Antibody substitutions at a charged helix and strand of a Toprim domain

A surface that mixes opposite charges with exposed backbone poses a difficult chemical problem, because polar groups that give up water on binding need suitable partners in return. The target here, a Toprim domain-containing protein from Bacillota, presented such a surface, with a helix rich in lysine and arginine beside a strand bearing acidic and aliphatic residues. All structures were computed, and every statement about binding is a prediction drawn from a modelled interface rather than a measurement.

The target sequence was: MNVARKVIIVEGKTDKRRLLELLAEPVEVICTYGTLSEAKIEDMIVPLQVEEDVYILVDADDAGNKMRSQLKRELPNARHLYTRRMYREVATTPVDYLIEVLAKAHFEIKTDYLL

The starting antibody Fv was: VH: EVQLVESGGGLVQPGGSLRLSCAASGFTFSSYEMNWVRQAPGKGLEWVGEIDYGGRVYTTHYAESVKGRFTISRDDSKNSLYLQMNSLKTEDTAVYYCAREGPVSNLTSSPYYGLSPWGQGTTVTVSS VL: DIVMTQTPLSLSVTPGQPASISCKSSQSLSDPYGGGFLNWVLQKPGQSPQRLIYEVSNRASGVPDRFSGSGSGTDFTLKISRVEAEDVGVYYCMQDKGLDTFGQGTKLEIK

Backbone model:
């Protein structure tokens, strides 16, 4: 069992793949795969209420902001990571900017990307 | 050598239960998402569900056809994946495969895309 | 769920001739960070499935170069430049952008 593993909630596998390519520490990346129904909240979000290190990284568009509001209600202690609105989506955020956001949140970044 | 071996299949009546196991070897099991995929006789492949890699809370997702009846779990200390099947129906008759999905761990040196490898499968027959 | 549609569902091919299989998705499978979320899986008779192509066009280890994948967006193609007897089986496209889903399968037979 890995102790103190960080959890990052994203919308889809594009975001998940990008994060796993950048991060050097153990993380669990959870995909919501679209709209958060009552069933998804019960199955995937409620179990995270006991976790200490939960982060939310979703798109900076209307759908992402709506999802972030739902997640704030269910996970009031989760930490929120924001991309700049000009990029709109995590997947379209330049790698250097995403690295900066993650580093400011004290994630360990793979050395290949810190050149 | 990376290997996945399923077991626990058999004949069961409708409404019954069965527990499948998948034994993993040759890779760091706790660092990978795992999937169950099934194939009804003479039919194509159907995804059943997935479980994320190790943590205090293992997030799972299921196909709508099995949600509420099937439960995926894993034991990283035993390199084992499980599928608990309850309230079985005749349409659940299939060969059940476990498969590794990657890349999902940021600690692996070689990312894997898609489902590889697959186990050899275990047959579940739900019949009166 | 992302729906995957394969055509044709069956092929009968003379050895040495080319074969082509189409796969269409209900949503874009584009990955701006990689090749895309489209994979091809081969199930030979009496065997379990095996990965053939990943990220649209990358051959899995041990897959001969007569197999090639192409496409983008919602339209993808698997080509076999010269079909051999060992290529017999069922070919599935699979997306891994969302929760994994498969096409219906294309059975390849030798005439």
């Amino acid at each position: 069992m890995n102790v103190a593993r960080k959890v990052i909630i994203v919308e889809g596998k594009t975001d998940k793949r990008r994060l796993l390519e950048l991060l050097a520490e153990p993380v669990e990346v959870i995909c919501t795969y679209g709209t958060l129904s009552e069933a998804k909240i019960e199955d995937m979000i409620v179990p995270l209420q006991v976790e200490e290190d939960v982060y939310i990284l979703v798109d900076a568009d209307d759908a992402g902001n709506k999802m972030r509001s739902q997640l704030k209600r269910e996970l009031p202690n989760a930490r929120h990571l924001y991309t700049r609105r000009m990029y709109r989506e995590v997947a379209t955020t330049p790698v250097d900017y995403l690295i900066e956001v993650l580093a400011k949140a004290h994630f360990e970044i793979k050395t290949d990307y810190l050149l | 050598e990376v290997q996945l071996v399923e077991s626990g299949g058999g004949l069961v009546q409708p409404g019954g239960s069965l527990r499948l196991s998948c034994a993993a070897s040759g890779f760091t099991f706790s660092s990978y998402e795992m999937n169950w995929v099934r194939q009804a006789p003479g039919k194509g492949l159907e995804w059943v569900g997935e479980i994320d890699y190790g943590g205090r809370v293992y997030t799972t997702h299921y196909a709508e056809s099995v949600k509420g009846r099937f439960t995926i779990s894993r034991d990283d200390s035993k390199n084992s994946l499980y599928l608990q099947m309850n309230s079985l129906k005749t349409e659940d008759t299939a060969v059940y495969y476990c498969a590794r999905e990657g890349p999902v761990s940021n600690l692996t040196s070689s990312p894997y895309y898609g489902l590889s490898p697959w186990g050899q499968g275990t047959t579940v027959t739900v019949s009166s | 769920d992302i729906v995957m549609t394969q055509t044709p569902l069956s092929l009968s091919v003379t050895p040495g001739q080319p074969a082509s299989i189409s796969c269409k998705s209900s949503q874009s499978l584009s990955d701006p960070y990689g090749g895309g979320f489209l994979n091809w899986v081969l199930q030979k008779p009496g065997q379990s499935p095996q990965r053939l192509i990943y990220e649209v066009s990358n051959r899995a280890s041990g897959v001969p170069d007569r197999f090639s994948g192409s496409g983008s967006g919602t339209d993808f193609t698997l080509k076999i430049s010269r079909v051999e007897a060992e290529d017999v089986g069922v070919y599935y496209c699979m997306q891994d952008k969302g929760l994994d889903t498969f096409g219906q399968g294309t059975k390849l037979e030798i005439k």

Numbering is sequential along each chain. Antibody residues are marked HC (heavy chain) or LC (light chain), and unmarked residues belong to the target. In the starting design, which served as the first lead, HC Glu101 and LC Asp100 formed salt bridges with Lys13, HC Glu33 and HC Asp52 with Lys16, and LC Asp31 and LC Asp96 with Arg17. CDR-H2 lay along the strand around Glu28.

The first candidate, LC G34Y in CDR-L1, was predicted to be harmful. The glycine had made no lasting target contact, and the tyrosine variant could not be placed reliably, so the contacts offered no explanation.

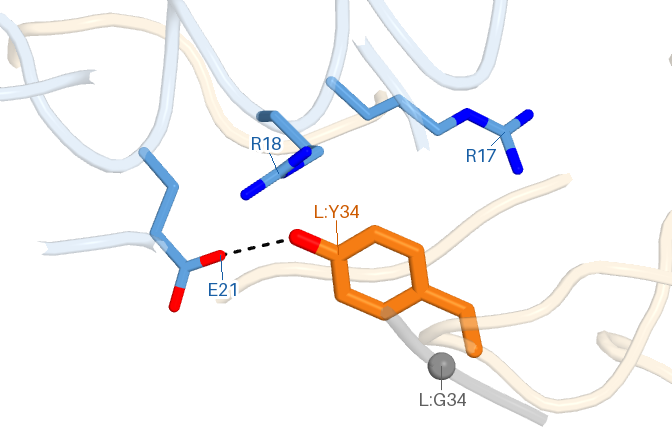
LC G34Y is shown near Arg17, Arg18 and Glu21, with the old side chain in gray, the new one in orange and target residues in blue. Throughout, dashed lines are the polar contacts of just the one model drawn; the text counts only contacts that most of the models share.

With HC V57H in CDR-H2, the modelled interaction became weaker. The valine had rested against Pro47 and Leu48. A larger, more polar histidine may have suited that nonpolar patch poorly, although its position remained uncertain.

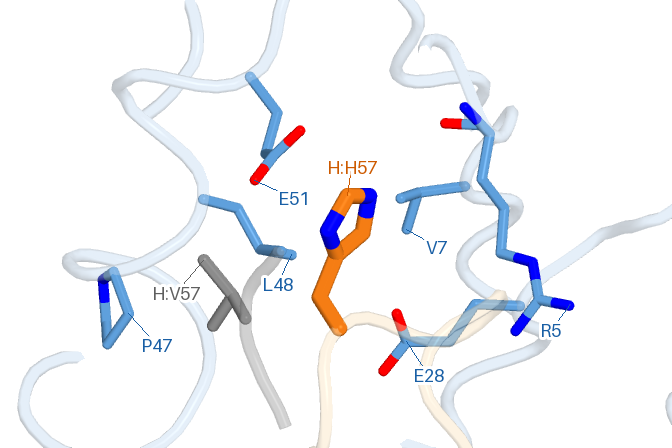
HC V57H is overlaid on the earlier pose, near Pro47, Leu48 and Glu51.

Combining HC G54L, HC P103I, HC S116D and LC D100K was expected to reduce affinity. The backbone of HC Gly54 had hydrogen-bonded to Arg5, whereas the two CDR-H3 residues had made little or no contact. No dependable pose emerged, but turning LC Asp100 into a positive residue beside Lys13 was one plausible cost.

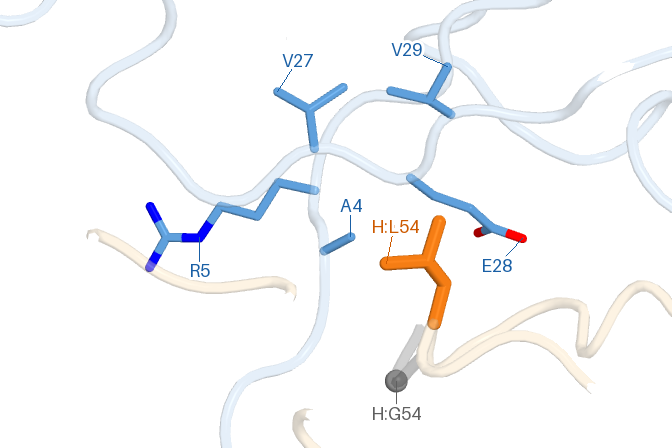
HC G54L is shown with Ala4, Arg5 and Val27 to Val29.

HC D52N in CDR-H2 was expected to enhance affinity greatly. The aspartate had paired with Lys16 while lying close to the like charge of Glu28. Asparagine retained a hydrogen bond to Lys16 and added one to the backbone of Val29. The neutral amide probably relieved repulsion while supplying a donor that the carboxylate lacked. This candidate became the current lead.

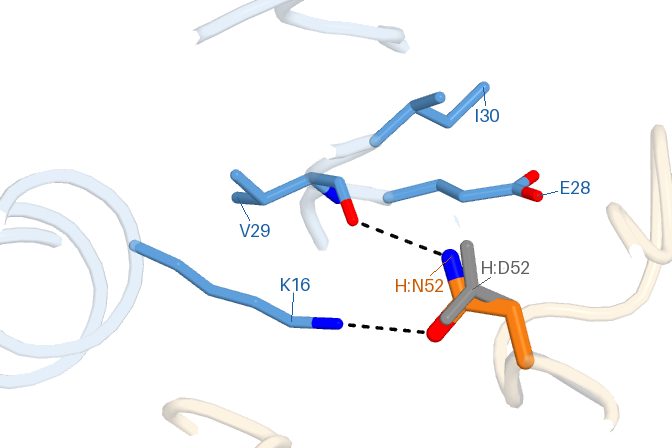
HC D52N is shown with Lys16, Glu28, Val29 and Ile30.

HC V104G in CDR-H3 was predicted to be harmless, though without benefit. Valine and glycine both only grazed Leu20, suggesting that the side chain contributed little. HC Arg56 gained a backbone hydrogen bond to Glu28, but the substitution was not retained.

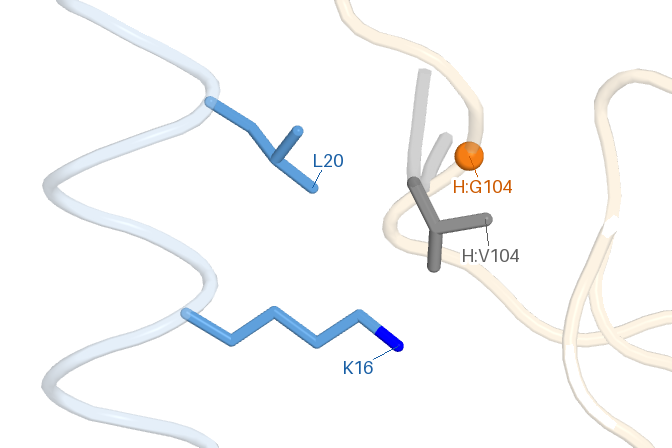
HC V104G is shown beside Lys16 and Leu20.

A candidate carrying HC Y53K, HC G54L, HC E101D and LC D100S weakened the modelled interaction. HC Tyr53 had hydrogen-bonded to the backbone of Val27 and Val29, whereas lysine scarcely reached Glu28. Lys13 kept a salt bridge to HC Asp101 but lost its LC Asp100 partner. The antibody shifted, and HC Asn52 lost its hydrogen bonds. New contacts, including those of HC Leu54 with Ile30 and Leu48, apparently did not compensate.

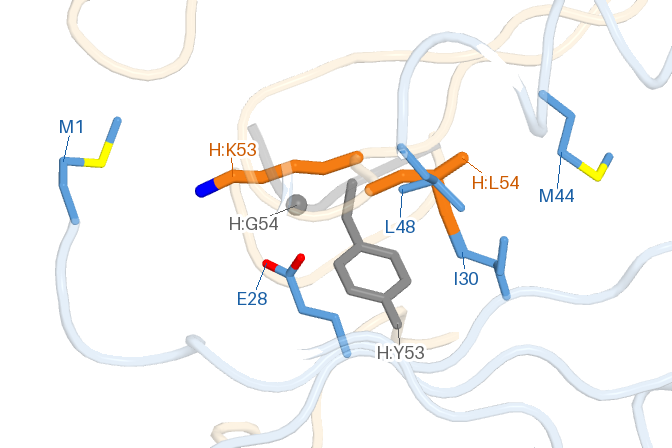
HC G54L and HC Y53K are shown near Glu28, Ile30 and Leu48, with the old binder overlaid on the new pose.

Together, HC N52D, HC R56A, HC Y58G and LC D100P were predicted to be harmful. Negative charge returned beside Glu28, and the salt bridges from HC Arg56 to Glu51 and from LC Asp100 to Lys13 disappeared. Any of these changes could have mattered, while HC Tyr58 had only a marginal contact with Glu28 to lose.

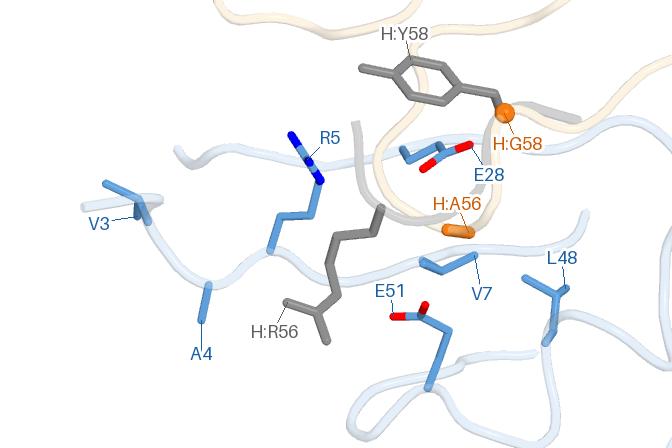
HC R56A and HC Y58G are shown with Arg5, Glu28 and Glu51.

HC V104W left predicted affinity essentially unchanged and was not kept. Tryptophan lay against Lys16 and Leu20, and HC Glu50 gained a salt bridge to Lys13, but contacts with Leu23 and Thr14 were lost elsewhere. Gains and losses may have cancelled at a position that tolerated both the smallest and the largest residue.

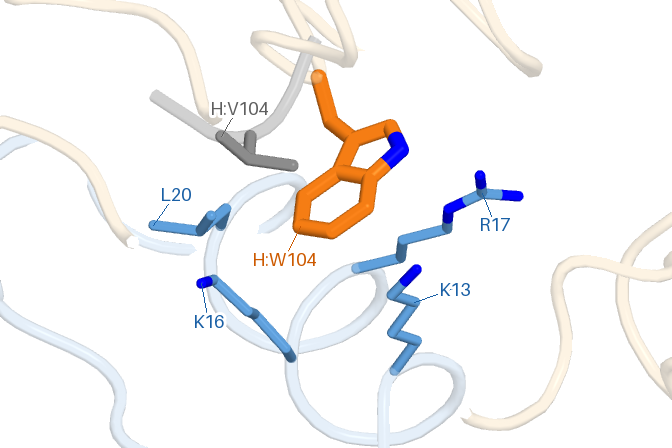
HC V104W is shown near Lys16 and Leu20, with the old binder overlaid on the new pose.

The modelled interaction became much weaker with HC E33R, HC R56A, HC L107I and LC F37N. The original residues had engaged Lys16, Glu51, Pro26 and the helix around Lys13, respectively. Charge reversal beside Lys16 was a likely liability, but the complex was too uncertain to apportion the loss.

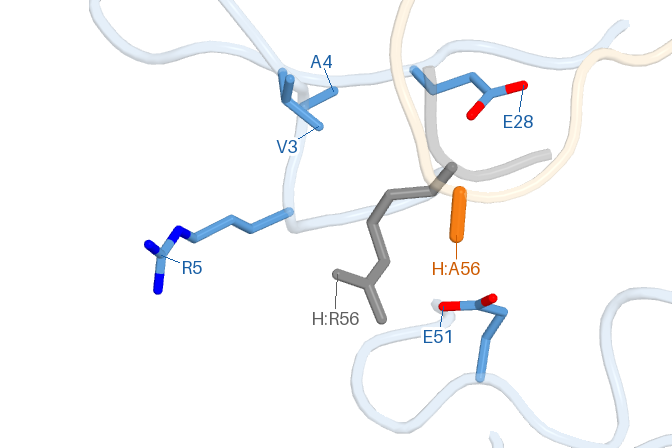
HC R56A is overlaid on the earlier pose, near Arg5, Glu28 and Glu51.

HC E33Q, HC E50R, HC L107Y and HC Y113R were jointly expected to reduce affinity sharply. They removed an acidic partner of Lys16 and introduced arginines, one replacing a ring that had leaned on Arg17. Repulsion from the basic helix was a reasonable inference, although no reliable structure supported it.

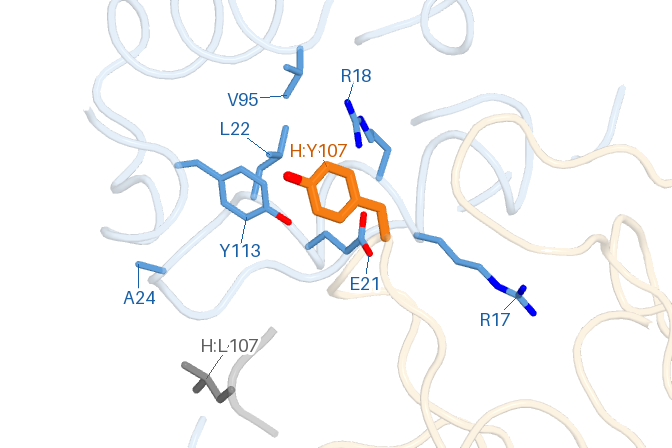
HC L107Y is overlaid on the earlier pose, near Arg18, Glu21 and Leu22.

HC Y53E alone was predicted to be very harmful. Glutamate formed a salt bridge with Lys16, but the tyrosine's packing and hydrogen bonds along Val27 to Val29 vanished, as did the hydrogen bonds of HC Asn52. An extra ion pair seemed a poor exchange for this hold on the strand.

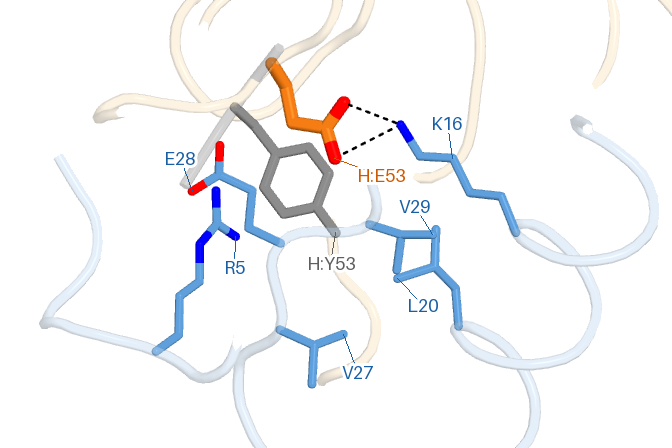
HC Y53E is shown with Lys16, Leu20 and Val27 to Val29.

For HC E33N, HC Y53F, LC F37Y and LC D96N, a large reduction in affinity was expected. The amides removed charges that had paired with Lys16 and Arg17, and the aromatic exchanges removed a hydroxyl at the strand and added one by the helix. The binding mode was unresolved, and these effects could not be separated.

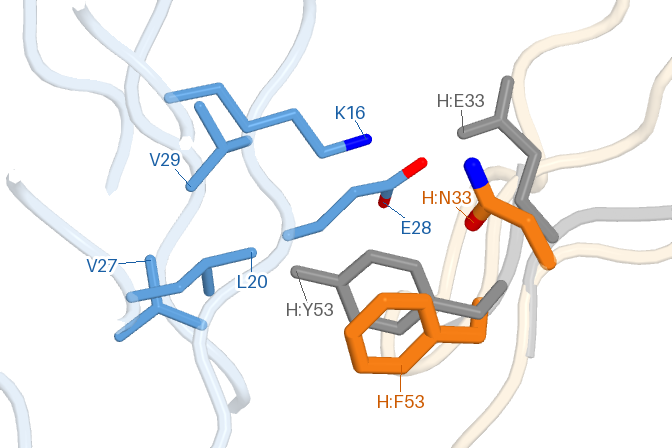
HC Y53F and HC E33N are shown with Lys16 and Val27 to Val29.

LC K97W in CDR-L3 made the modelled interaction far weaker. Both side chains merely brushed Lys13 and target Tyr33, so local contacts did not explain the loss. The antibody did shift, perhaps to accommodate the bulky indole.

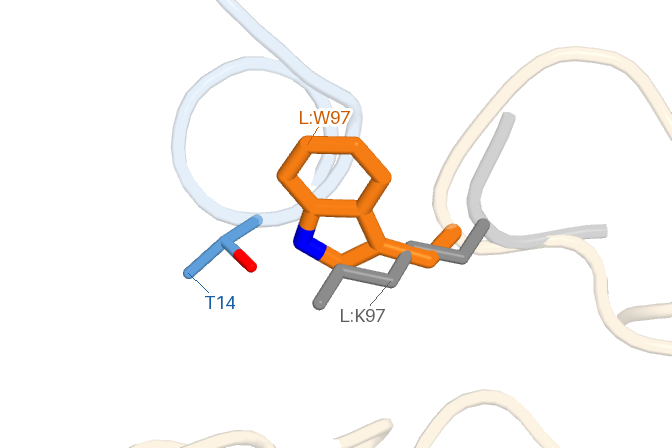
LC K97W is shown with Thr14.

The combination of HC Y58G, HC P103I, HC P111Y and LC G34Y was predicted to be helpful. Where glycine had offered no steady contact, LC Tyr34 lay against Arg17 and Glu21 and hydrogen-bonded to the latter. HC Gly58 and HC Arg56 gained backbone hydrogen bonds to Glu28, possibly because the loop could settle closer. HC Ile103 remained peripheral, HC Tyr111 made no stable contact, and HC Asn106 lost contacts with Leu20, Leu23 and Glu25. All four substitutions entered the current lead, but none could be credited individually. LC G34Y had been unfavorable alone in the starting design, which suggested that context mattered.

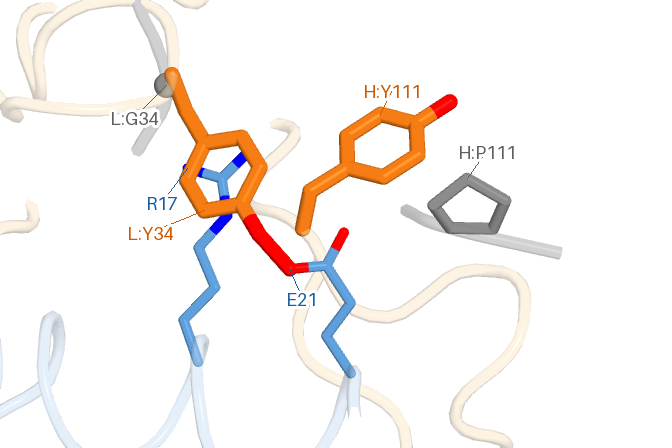
LC G34Y and HC P111Y are shown with Arg17 and Glu21.

With HC T108D in CDR-H3, the modelled interaction grew stronger. Threonine had been in slight contact with Lys110, and aspartate had no persistent partner, so direct contacts did not account for the gain. The effect may have been indirect, since HC Ile103 now met Lys16 and HC Asn106 recovered its hydrogen bond to the Glu25 backbone. The substitution was carried forward.

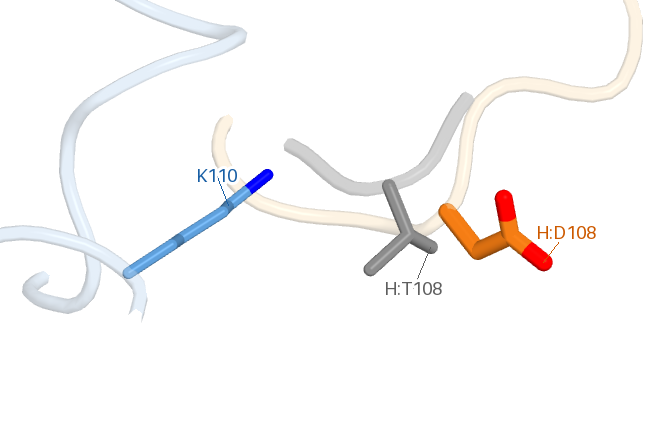
HC T108D is shown with Lys110.

HC N52L was expected to reduce affinity greatly. Leucine contacted Glu28 and Ile30, but its side chain could not hydrogen-bond to Lys16 or Val29. The pose shifted, and HC Tyr53 also lost its bond to Val29. Read alongside the aspartate variants, this implied that the position needed hydrogen bonding as well as neutrality.

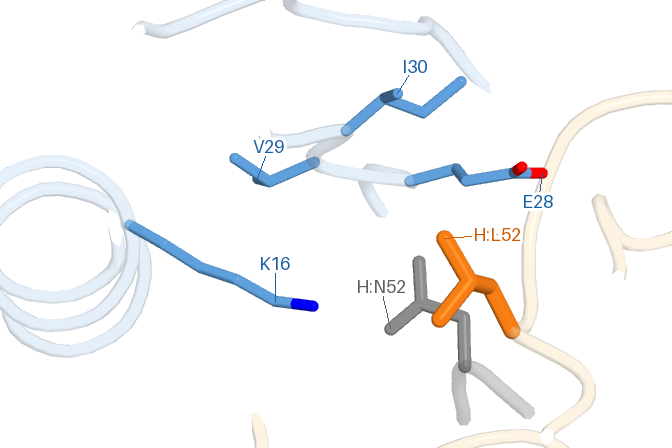
HC N52L is shown with Lys16, Glu28, Val29 and Ile30.

A candidate with HC N52D, HC R56A, LC S30D and LC Y34G was predicted to be very harmful. It restored the acid near Glu28, removed the arginine that paired with Glu51 and deleted the ring spanning Thr14, Arg17, Arg18 and Glu21. LC Ser30 had made no steady contact. Without a trustworthy pose, the individual costs remained unknown.

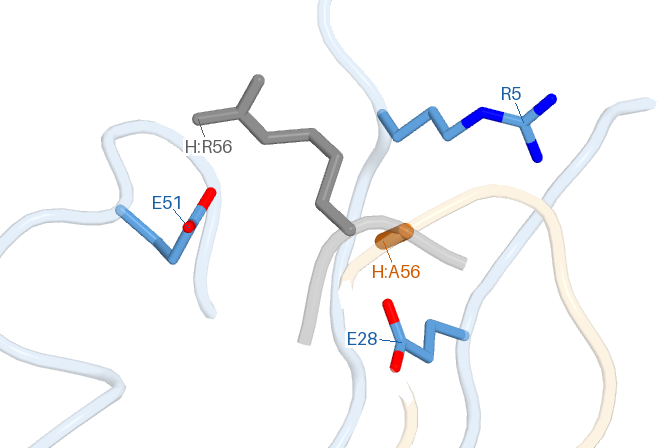
HC R56A is overlaid on the earlier pose, beside Arg5, Glu28 and Glu51.

The best design overall carried HC D52N, HC Y58G, HC P103I, HC T108D, HC P111Y and LC G34Y. Its predicted interaction was far stronger than that of the starting antibody, and its interface was modelled with moderate confidence.

Its sequence was: VH: EVQLVESGGGLVQPGGSLRLSCAASGFTFSSYEMNWVRQAPGKGLEWVGEINYGGRVGTTHYAESVKGRFTISRDDSKNSLYLQMNSLKTEDTAVYYCAREGIVSNLDSSYYYGLSPWGQGTTVTVSS VL: DIVMTQTPLSLSVTPGQPASISCKSSQSLSDPYYGGFLNWVLQKPGQSPQRLIYEVSNRASGVPDRFSGSGSGTDFTLKISRVEAEDVGVYYCMQDKGLDTFGQGTKLEIK

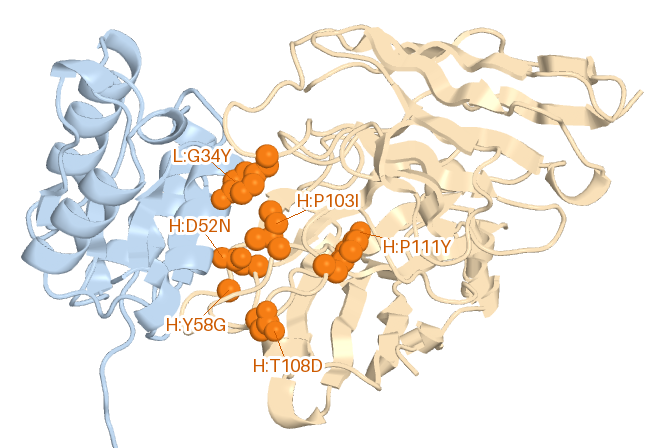
The whole final complex is shown with the target in pale blue, the binder in pale orange and the side chains that differ from the start as orange spheres.

At the strand, the predictions favored a neutral amide at HC 52 and tyrosine at HC 53, both hydrogen-bonded to target backbone, and these preferences were supported by single substitutions. Evidence from combinations favored acids at HC 33 and LC 100 facing Lys16 and Lys13, and arginine at HC 56 facing Glu51. Glycine at HC 58 and tyrosine at LC 34 were favored only as part of a group, while aspartate at HC 108 helped without a direct contact and HC 104 was tolerant. The predictions argued against acid or leucine at HC 52, glutamate at HC 53, histidine at HC 57, tryptophan at LC 97 and, less directly, positive charge facing the basic helix.